# Fitting a nanobody to a Klebsiella fimbrial usher

The surface this nanobody covers is a patch of beta strands edged by loops, where exposed hydrophobic side chains lie among small polar residues and glutamates. It belongs to a putative fimbrial usher from Klebsiella pneumoniae, and the sequence used may be just one domain of that protein. All structures and binding effects here are model predictions, so experiments might show something different.

Target sequence: MSNFWGAVHPTRGAIVRAEYKTAIGHRVLMTLTRPGGKPVPFGAMASLLKSEENASIVGDGGEVLLSGLPQKGTLQVKWGNGQGQETTCRADYIAHKSAGASGLWNATSVCQ

Starting nanobody: QVQLVESGGGLVQAGDSLRLSCAASGRTISGRIMGWFRQALGKEREFVAVITGNGGFRYYTDSVKGRFTISRDNAKNTVYLQMNSLKPEDTAVYYCARLQILRGQAFRRPEGYGYWGQGTQVTVSS

Predicted structure:
């Protein structure tokens, strides 16, 4: 008896793993500020505190899109002054689902 | 280990368009920050464009803004550079690279990148 091949058997296992990885985390549009209200600098590197997977770059206004995030957690954010000195801050966040954008979450956090 | 192979270069005339491709193998570049650099004869390798793994941040050197577009197709493990309105000063060897140093502004400098392709030549005649 031949097995029925195609997307149902081995492809289902691979698809399920890929979908599971994609479904564990959220896409979060994060707005990061420093104490005192200034945004985190353009070009800063942001990631989850204990994972550099899916690290991203902070744009204008302290905005950064991160993928694969839990609904709440802690980011580590790093930037340099161009002379080998590095500034690091941490931002605790709680993400909220945005109205009108399927699959996108939002958070605002102070990075200190 | 990741291997990066650029393609799509060639000889074109000013005003033409080209699309460069950077195919990755050995490891996925999904989730990785990827950049394009170029090196003209007698000059240092210079930053052209960068894209984050989810595509949420794209940034270009000033001389190519509005003409070049970086994109990616993670299912194909490939990064693209669409180059429109090409000028003679765009003539260079173009390199694809994967960011290794995850610190601010490292994406602008070649020293931030740990894996490079061998490059593809783009020549724009007047």

Residues are numbered sequentially along each chain, not by an antibody scheme. Every trial makes replacements in the working design, the best binder so far, and is compared with it.

1. What does Y59M/R103M do, changing both CDR2 and CDR3? The pair is predicted to impair binding. Like the tyrosine before it, the binder's Met59 lies against target Phe42, while Met103 keeps the contact with target Glu86 and adds Trp79. Losing an aromatic ring, or a positive charge beside a glutamate, could each be costly, but this trial cannot separate them.

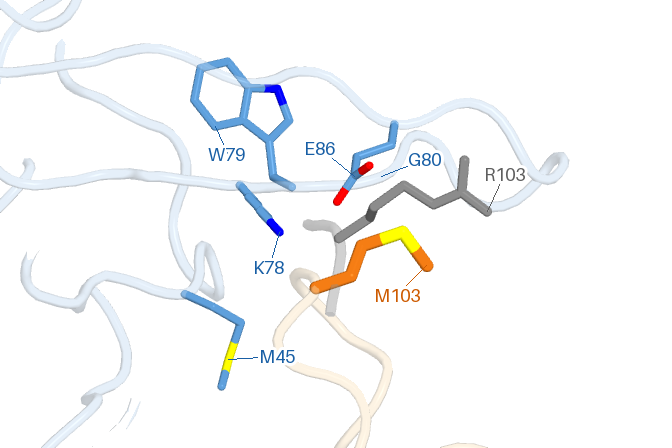
R103M near target Trp79 and Glu86, with the old side chain in gray, the new one in orange and target residues in blue. Only one of the repeated predictions is pictured each time, with dashes for its possible hydrogen bonds; only those that persist from model to model count as bonds in the text.

2. How does G56V in CDR2 fare? It is computed to be unfavorable. The binder's Gly56 only grazes target Leu65. Valine makes fuller contact, but the binder's Asn54 stops packing against that leucine. A side chain that branches so near the backbone may sit awkwardly in this loop.

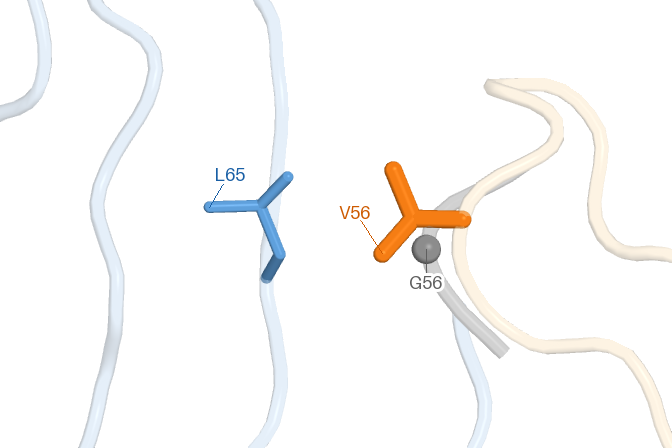
G56V beside target Leu65.

3. What about G56H at the same position? Histidine is predicted to improve binding, and it joins the working design. It too rests on target Leu65, this time without costing Asn54 its contact, and the binder's Ile33 gains a contact with target Ser56. A flat ring that branches farther out plausibly covers the leucine more comfortably than valine does.

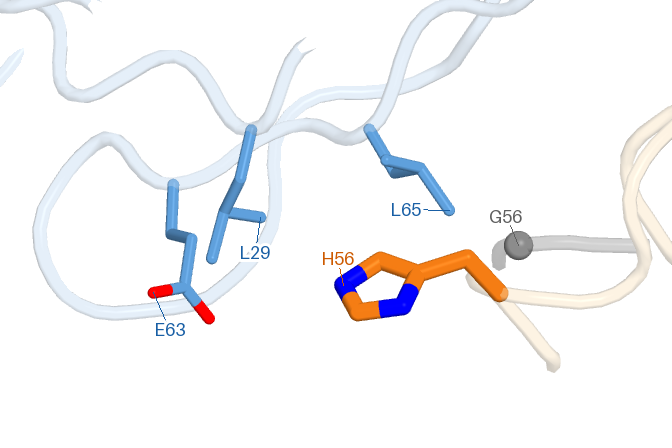
G56H with target Leu29, Glu63 and Leu65.

4. What happens with L102A/Q105V in CDR3? The pair is expected to enhance affinity and is carried forward. The binder's Leu102 lay against target Met45, Glu52 and Ala55, whereas alanine hydrogen bonds to Glu52 through its backbone. Gln105, by now only skimming target Phe42 and Gly43, becomes a valine that brushes Met45. The binder shifts, bringing its Arg32 onto target Glu52, Val50 onto Ile57 and Leu99 onto Met45, while its Asn54 no longer packs against Leu65. Smaller side chains may let the loop settle better, though neither can take the credit alone.

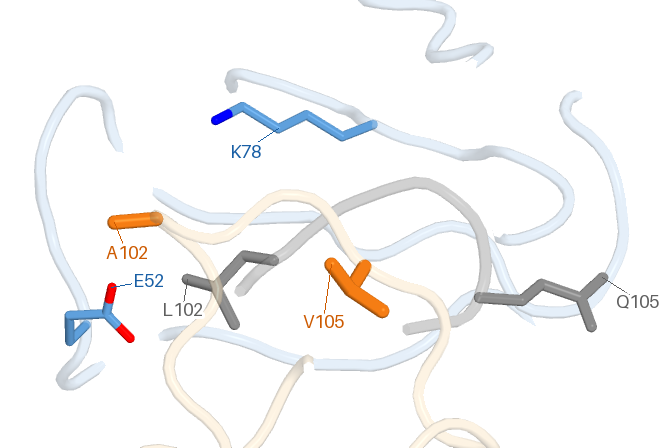
L102A/Q105V near target Glu52 and Lys78, with the old binder laid onto the new pose.

5. In this new pose, what is the effect of returning to glycine with H56G? The reversal is predicted to be harmful. The binder's Asn54 packs against target Leu65 again, but glycine hardly reaches the leucine. That recovered contact apparently cannot make up for the ring, so His56 stays.

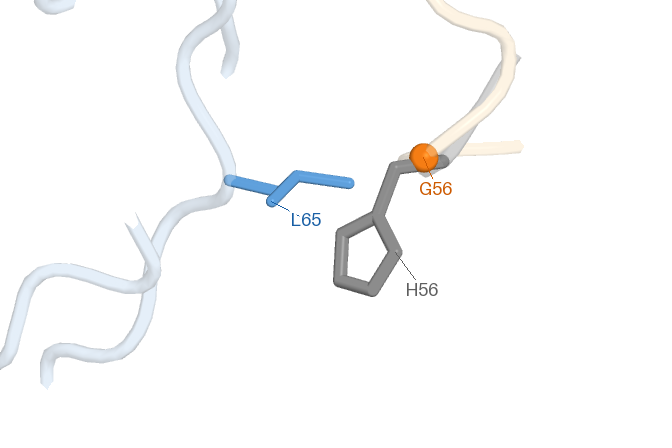
H56G next to target Leu65.

6. What comes of A106I in CDR3? This replacement is computed to be favorable and enters the working design. The binder's Ala106 has no consistent partner, but isoleucine reaches target Gly80, and neighboring Val105 now nestles against target Lys78, Trp79 and Glu86. Binder contacts from Arg32 to target Glu52 and from Ile101 to target Ala55 are given up. Glycine leaves the target's backbone exposed, and covering it with a hydrophobic side chain may anchor this stretch of the loop.

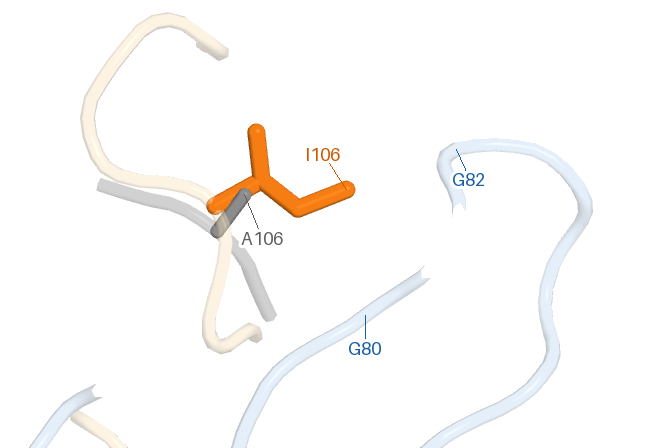
A106I with target Gly80 and Gly82.

7. How does H56G/V105G compare? It is expected to reduce affinity sharply. The binder loses the ring on target Leu65 and the valine on Lys78, Trp79 and Glu86, with Gly105 merely grazing Gly43. As the pose shifts, the binder's Asn54 regains Leu65, but its Leu99 and Ile101 leave target Met45 and its Ile33 leaves Ala55. H56G alone cost less in an earlier design, which hints that Val105 matters too.

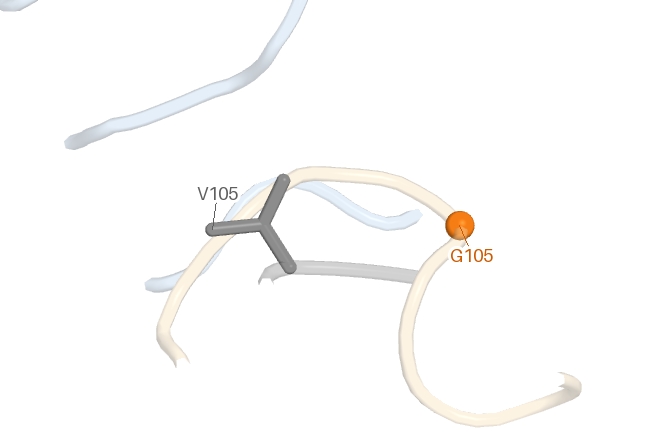
V105G, with the old binder laid onto the new pose and no target residue close enough to be drawn.

8. What does Y59R do in CDR2? It is predicted to be very harmful. The binder's Tyr59 rests on target Phe42, and with arginine the model finds no reliable placement for the nanobody. A flexible, charged side chain is probably a poor substitute for an aromatic ring against phenylalanine.

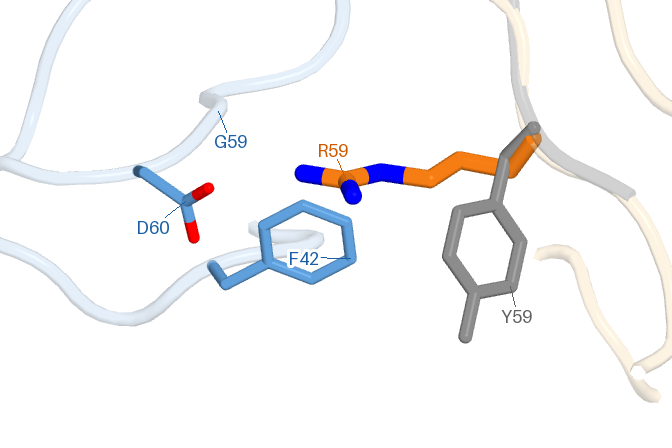
Y59R near target Phe42, Gly59 and Asp60, with the variant laid onto the earlier design's pose.

9. And Y59H/I101N, spanning CDR2 and CDR3? The pair is computed to be strongly unfavorable. Besides the tyrosine on target Phe42, it replaces the binder's Ile101, which lies against target Met45 and Glu52 and hydrogen bonds to the latter through its backbone. The new pose is too uncertain to read. Both replacements put more polar groups at hydrophobic contacts, so either could be responsible.

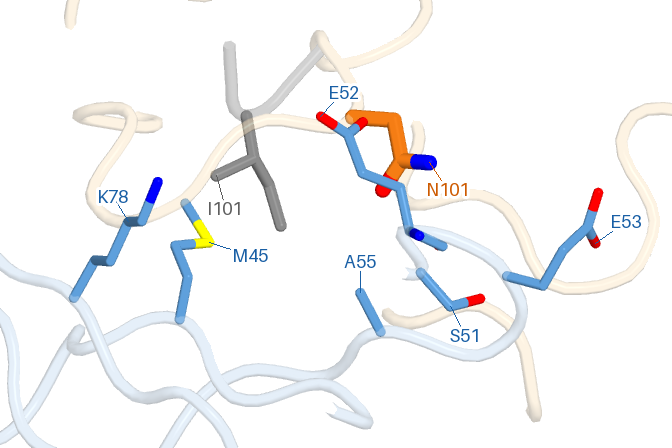
I101N near target Met45, Glu52 and Ala55, with the variant laid onto the earlier design's pose.

10. How is V50L, at the base of CDR2, received? It is predicted to impair binding severely. Valine and leucine alike only brush target Ile57, so the explanation seems to lie elsewhere. The binder's Phe57 comes off target Val58 and Gly59, and its Ala102 loses the hydrogen bond to Glu52, although its Phe107 gains Met45. The larger residue may nudge the surrounding loops out of place.

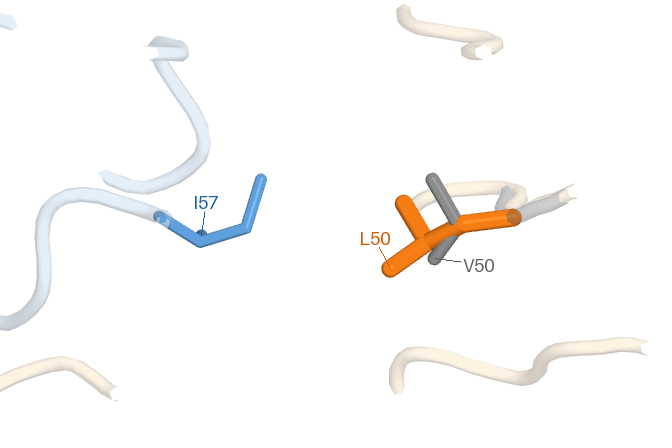
V50L beside target Ile57, with the old binder laid onto the new pose.

11. What follows from I33L in CDR1? A large loss of affinity is expected. The binder's Ile33 fits against target Ala55, Ser56 and Ile57, and the leucine variant has no dependable pose. The two side chains have the same atoms but branch at different points, which suggests that shape matters here beyond hydrophobicity.

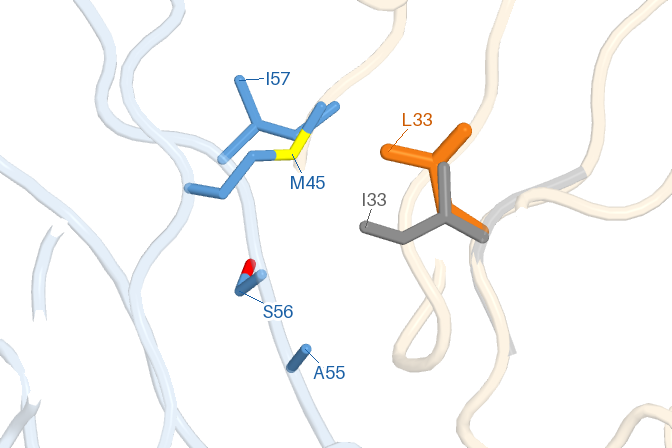
I33L near target Ala55, Ser56 and Ile57, with the variant laid onto the earlier design's pose.

12. What is the result of N54V in CDR2? Valine is predicted to be highly harmful. The binder's Asn54 hydrogen bonds to target Ser67 and to the backbone of Leu65. Valine can pack against Leu65, and the binder's Phe107 picks up target Met45, but the hydrogen bonds vanish. Those polar target groups likely need a polar partner once the binder covers them.

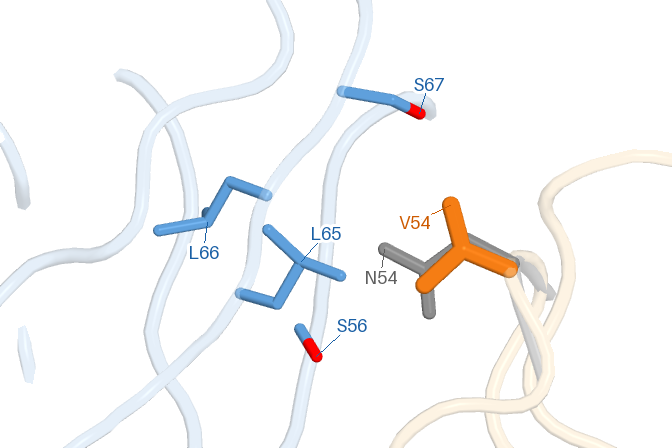
N54V with target Leu65, Leu66 and Ser67.

13. Where does T52Y in CDR2 lead? Binding is predicted to be much impaired. The binder's Thr52 sits against target Ser56 and Ile57, and with tyrosine no convincing complex emerges. There is probably too little room for a large ring so close to the target strand.

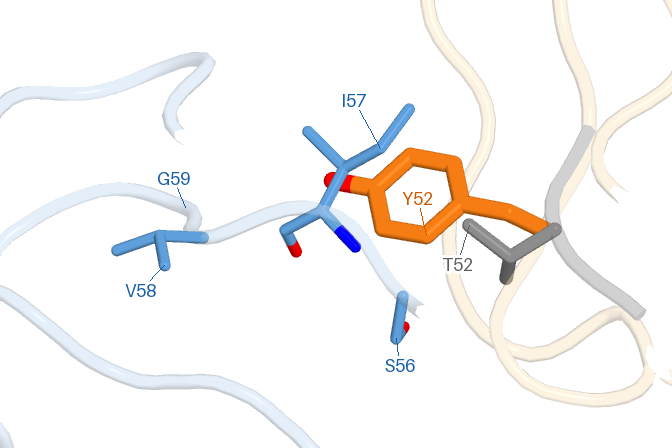
T52Y near target Ser56 and Ile57, with the variant laid onto the earlier design's pose.

14. What does A102Y do in CDR3? It is computed to be very unfavorable. The backbone hydrogen bond from the binder's Ala102 to target Glu52 disappears, and tyrosine offers only glancing contact with Glu52 and Lys78. Its bulk may keep the loop's backbone from approaching the glutamate.

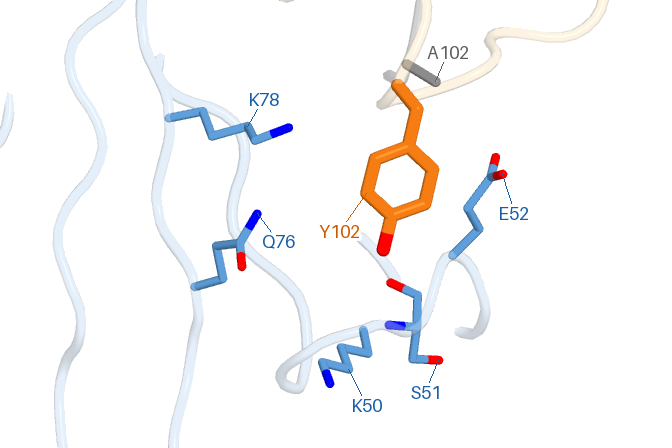
A102Y with target Glu52 and Lys78.

15. How does R108W, farther along CDR3, turn out? Tryptophan is expected to reduce affinity. The binder's Arg108 just grazes target Phe42, and the new ring finds no steady partner at all. So small a change in contacts does not explain the result.

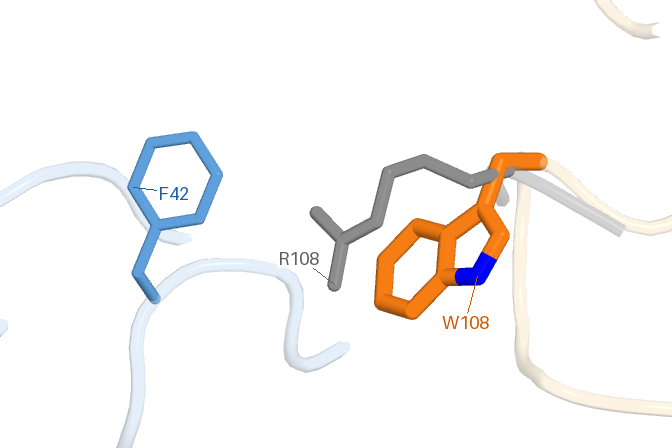
R108W near target Phe42.

16. What about F57V in CDR2? This replacement is predicted to impair binding greatly. The binder's Phe57 spreads across target Phe42, Ile57, Val58 and Gly59, and the valine variant cannot be placed with confidence. Valine is hydrophobic too, but presumably too short to span that patch.

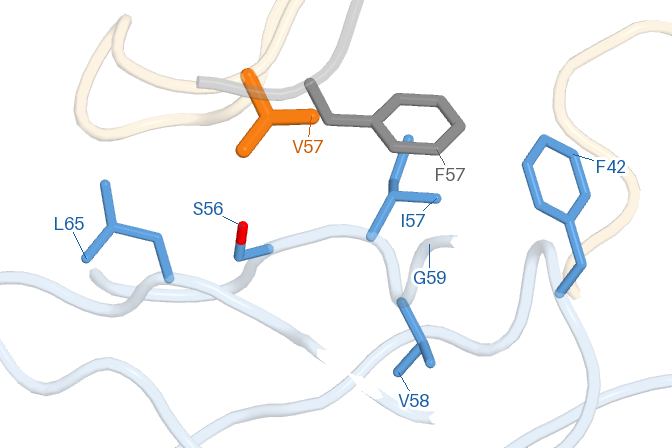
F57V among target Phe42, Ile57, Val58 and Gly59.

17. What is the effect of A102L/R103S in CDR3? A steep drop in affinity is expected. The binder's Leu102 recovers its original contacts with target Met45, Glu52 and Ala55, and Ser103 hydrogen bonds to Glu86, where arginine had no stable contact. The binder's Ile33 also reaches Met45. However, the backbone hydrogen bonds from its residues 101 and 102 to Glu52 are lost, and Ile101 no longer packs against Met45 or Glu52. This fits the idea that bulk at 102 displaces the loop, though the serine may share the blame.

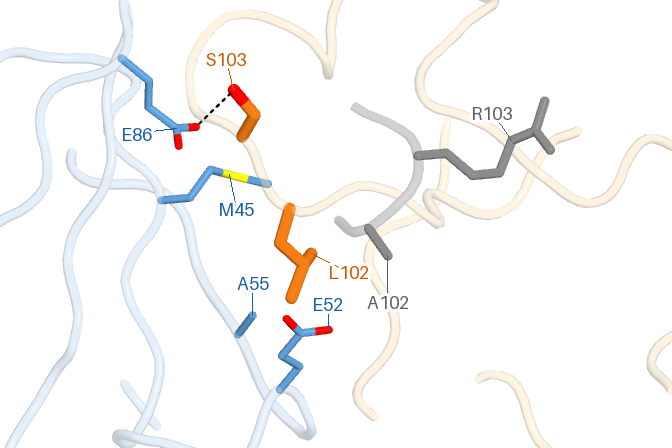
A102L/R103S with target Met45, Glu52, Ala55 and Glu86, with the old binder laid onto the new pose.

18. How does V105L/F107L in CDR3 fare? The pair is computed to be highly unfavorable. In the working design, Val105 lies against target Lys78, Trp79 and Glu86, and Phe107 covers target Gly43 and Ile57. With leucine at both, the pose becomes uncertain. One side chain grows and the other loses its flat ring, and either could spoil the fit.

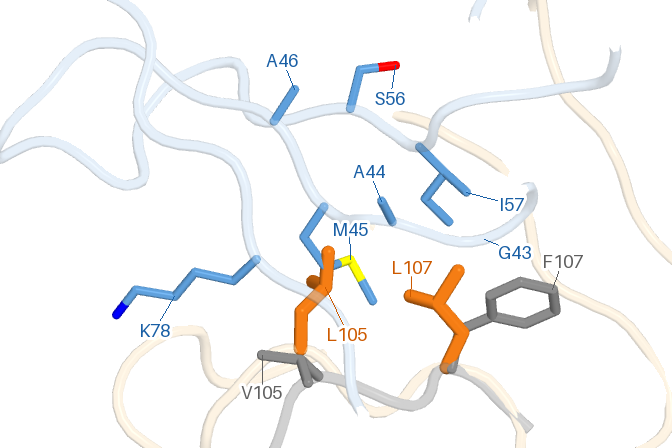
V105L/F107L near target Gly43, Ile57 and Lys78, with the variant laid onto the earlier design's pose.

19. What happens with V50I/F57Y in CDR2? Together they are predicted to be very harmful. The binder's Val50 lightly touches target Ile57, and its Phe57 covers Phe42 and the strand from Ile57 to Gly59. The variant yields no trustworthy pose. Isoleucine may crowd position 50, as leucine seemed to, or tyrosine's hydroxyl may be unwelcome on that patch.

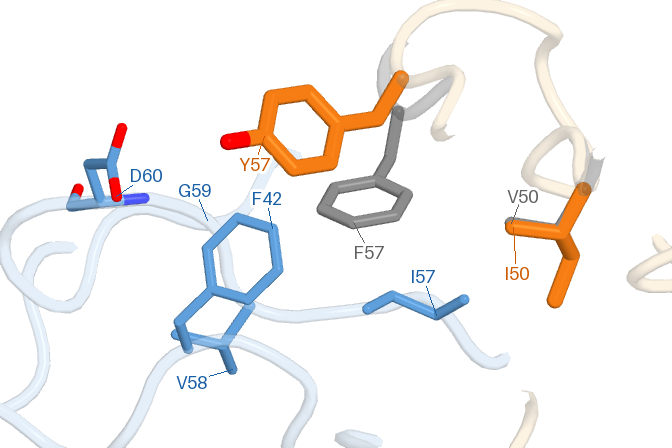
V50I/F57Y near target Phe42, Ile57, Val58 and Gly59, with the variant laid onto the earlier design's pose.

The best design overall is the one from trial 6, carrying G56H/L102A/Q105V/A106I. It is predicted to bind much better than the starting nanobody, and its interface is modelled with confidence.

Final sequence: QVQLVESGGGLVQAGDSLRLSCAASGRTISGRIMGWFRQALGKEREFVAVITGNGHFRYYTDSVKGRFTISRDNAKNTVYLQMNSLKPEDTAVYYCARLQIARGVIFRRPEGYGYWGQGTQVTVSS

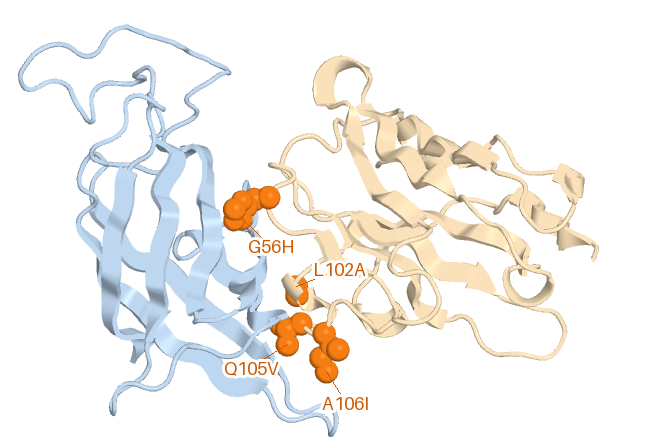
The final complex, with the target in pale blue, the binder in pale orange and side chains that differ from the start as orange spheres.

So what does this target want from a binder? Around target Phe42 and Ile57, the predictions favor closely fitted side chains: the binder's aromatic Phe57 and Tyr59, branched Ile33 and compact Thr52, with Val50 behind them and Phe107 alongside. Near target Leu65 and Ser67, they favor a hydrogen bonding asparagine at binder position 54 and histidine over glycine or valine at 56.

In CDR3, the favored design lays Leu99 and Ile101 on target Met45 and keeps position 102 small, with the loop's backbone hydrogen bonding to target Glu52. Its hydrophobic Val105 and Ile106 cover target Lys78 to Gly80 and Glu86. Support is most direct for Ala102 and Ile106, since the other residues here were changed only in pairs or not at all.

The predictions argue against extra bulk at binder positions 50, 52 and 102, against giving up the rings at 57 and 59, and against trading the hydrogen bonds of Asn54 for hydrophobic contact. Even isoleucine to leucine at 33 is computed to be costly, so on this surface a similar side chain is not necessarily a safe one.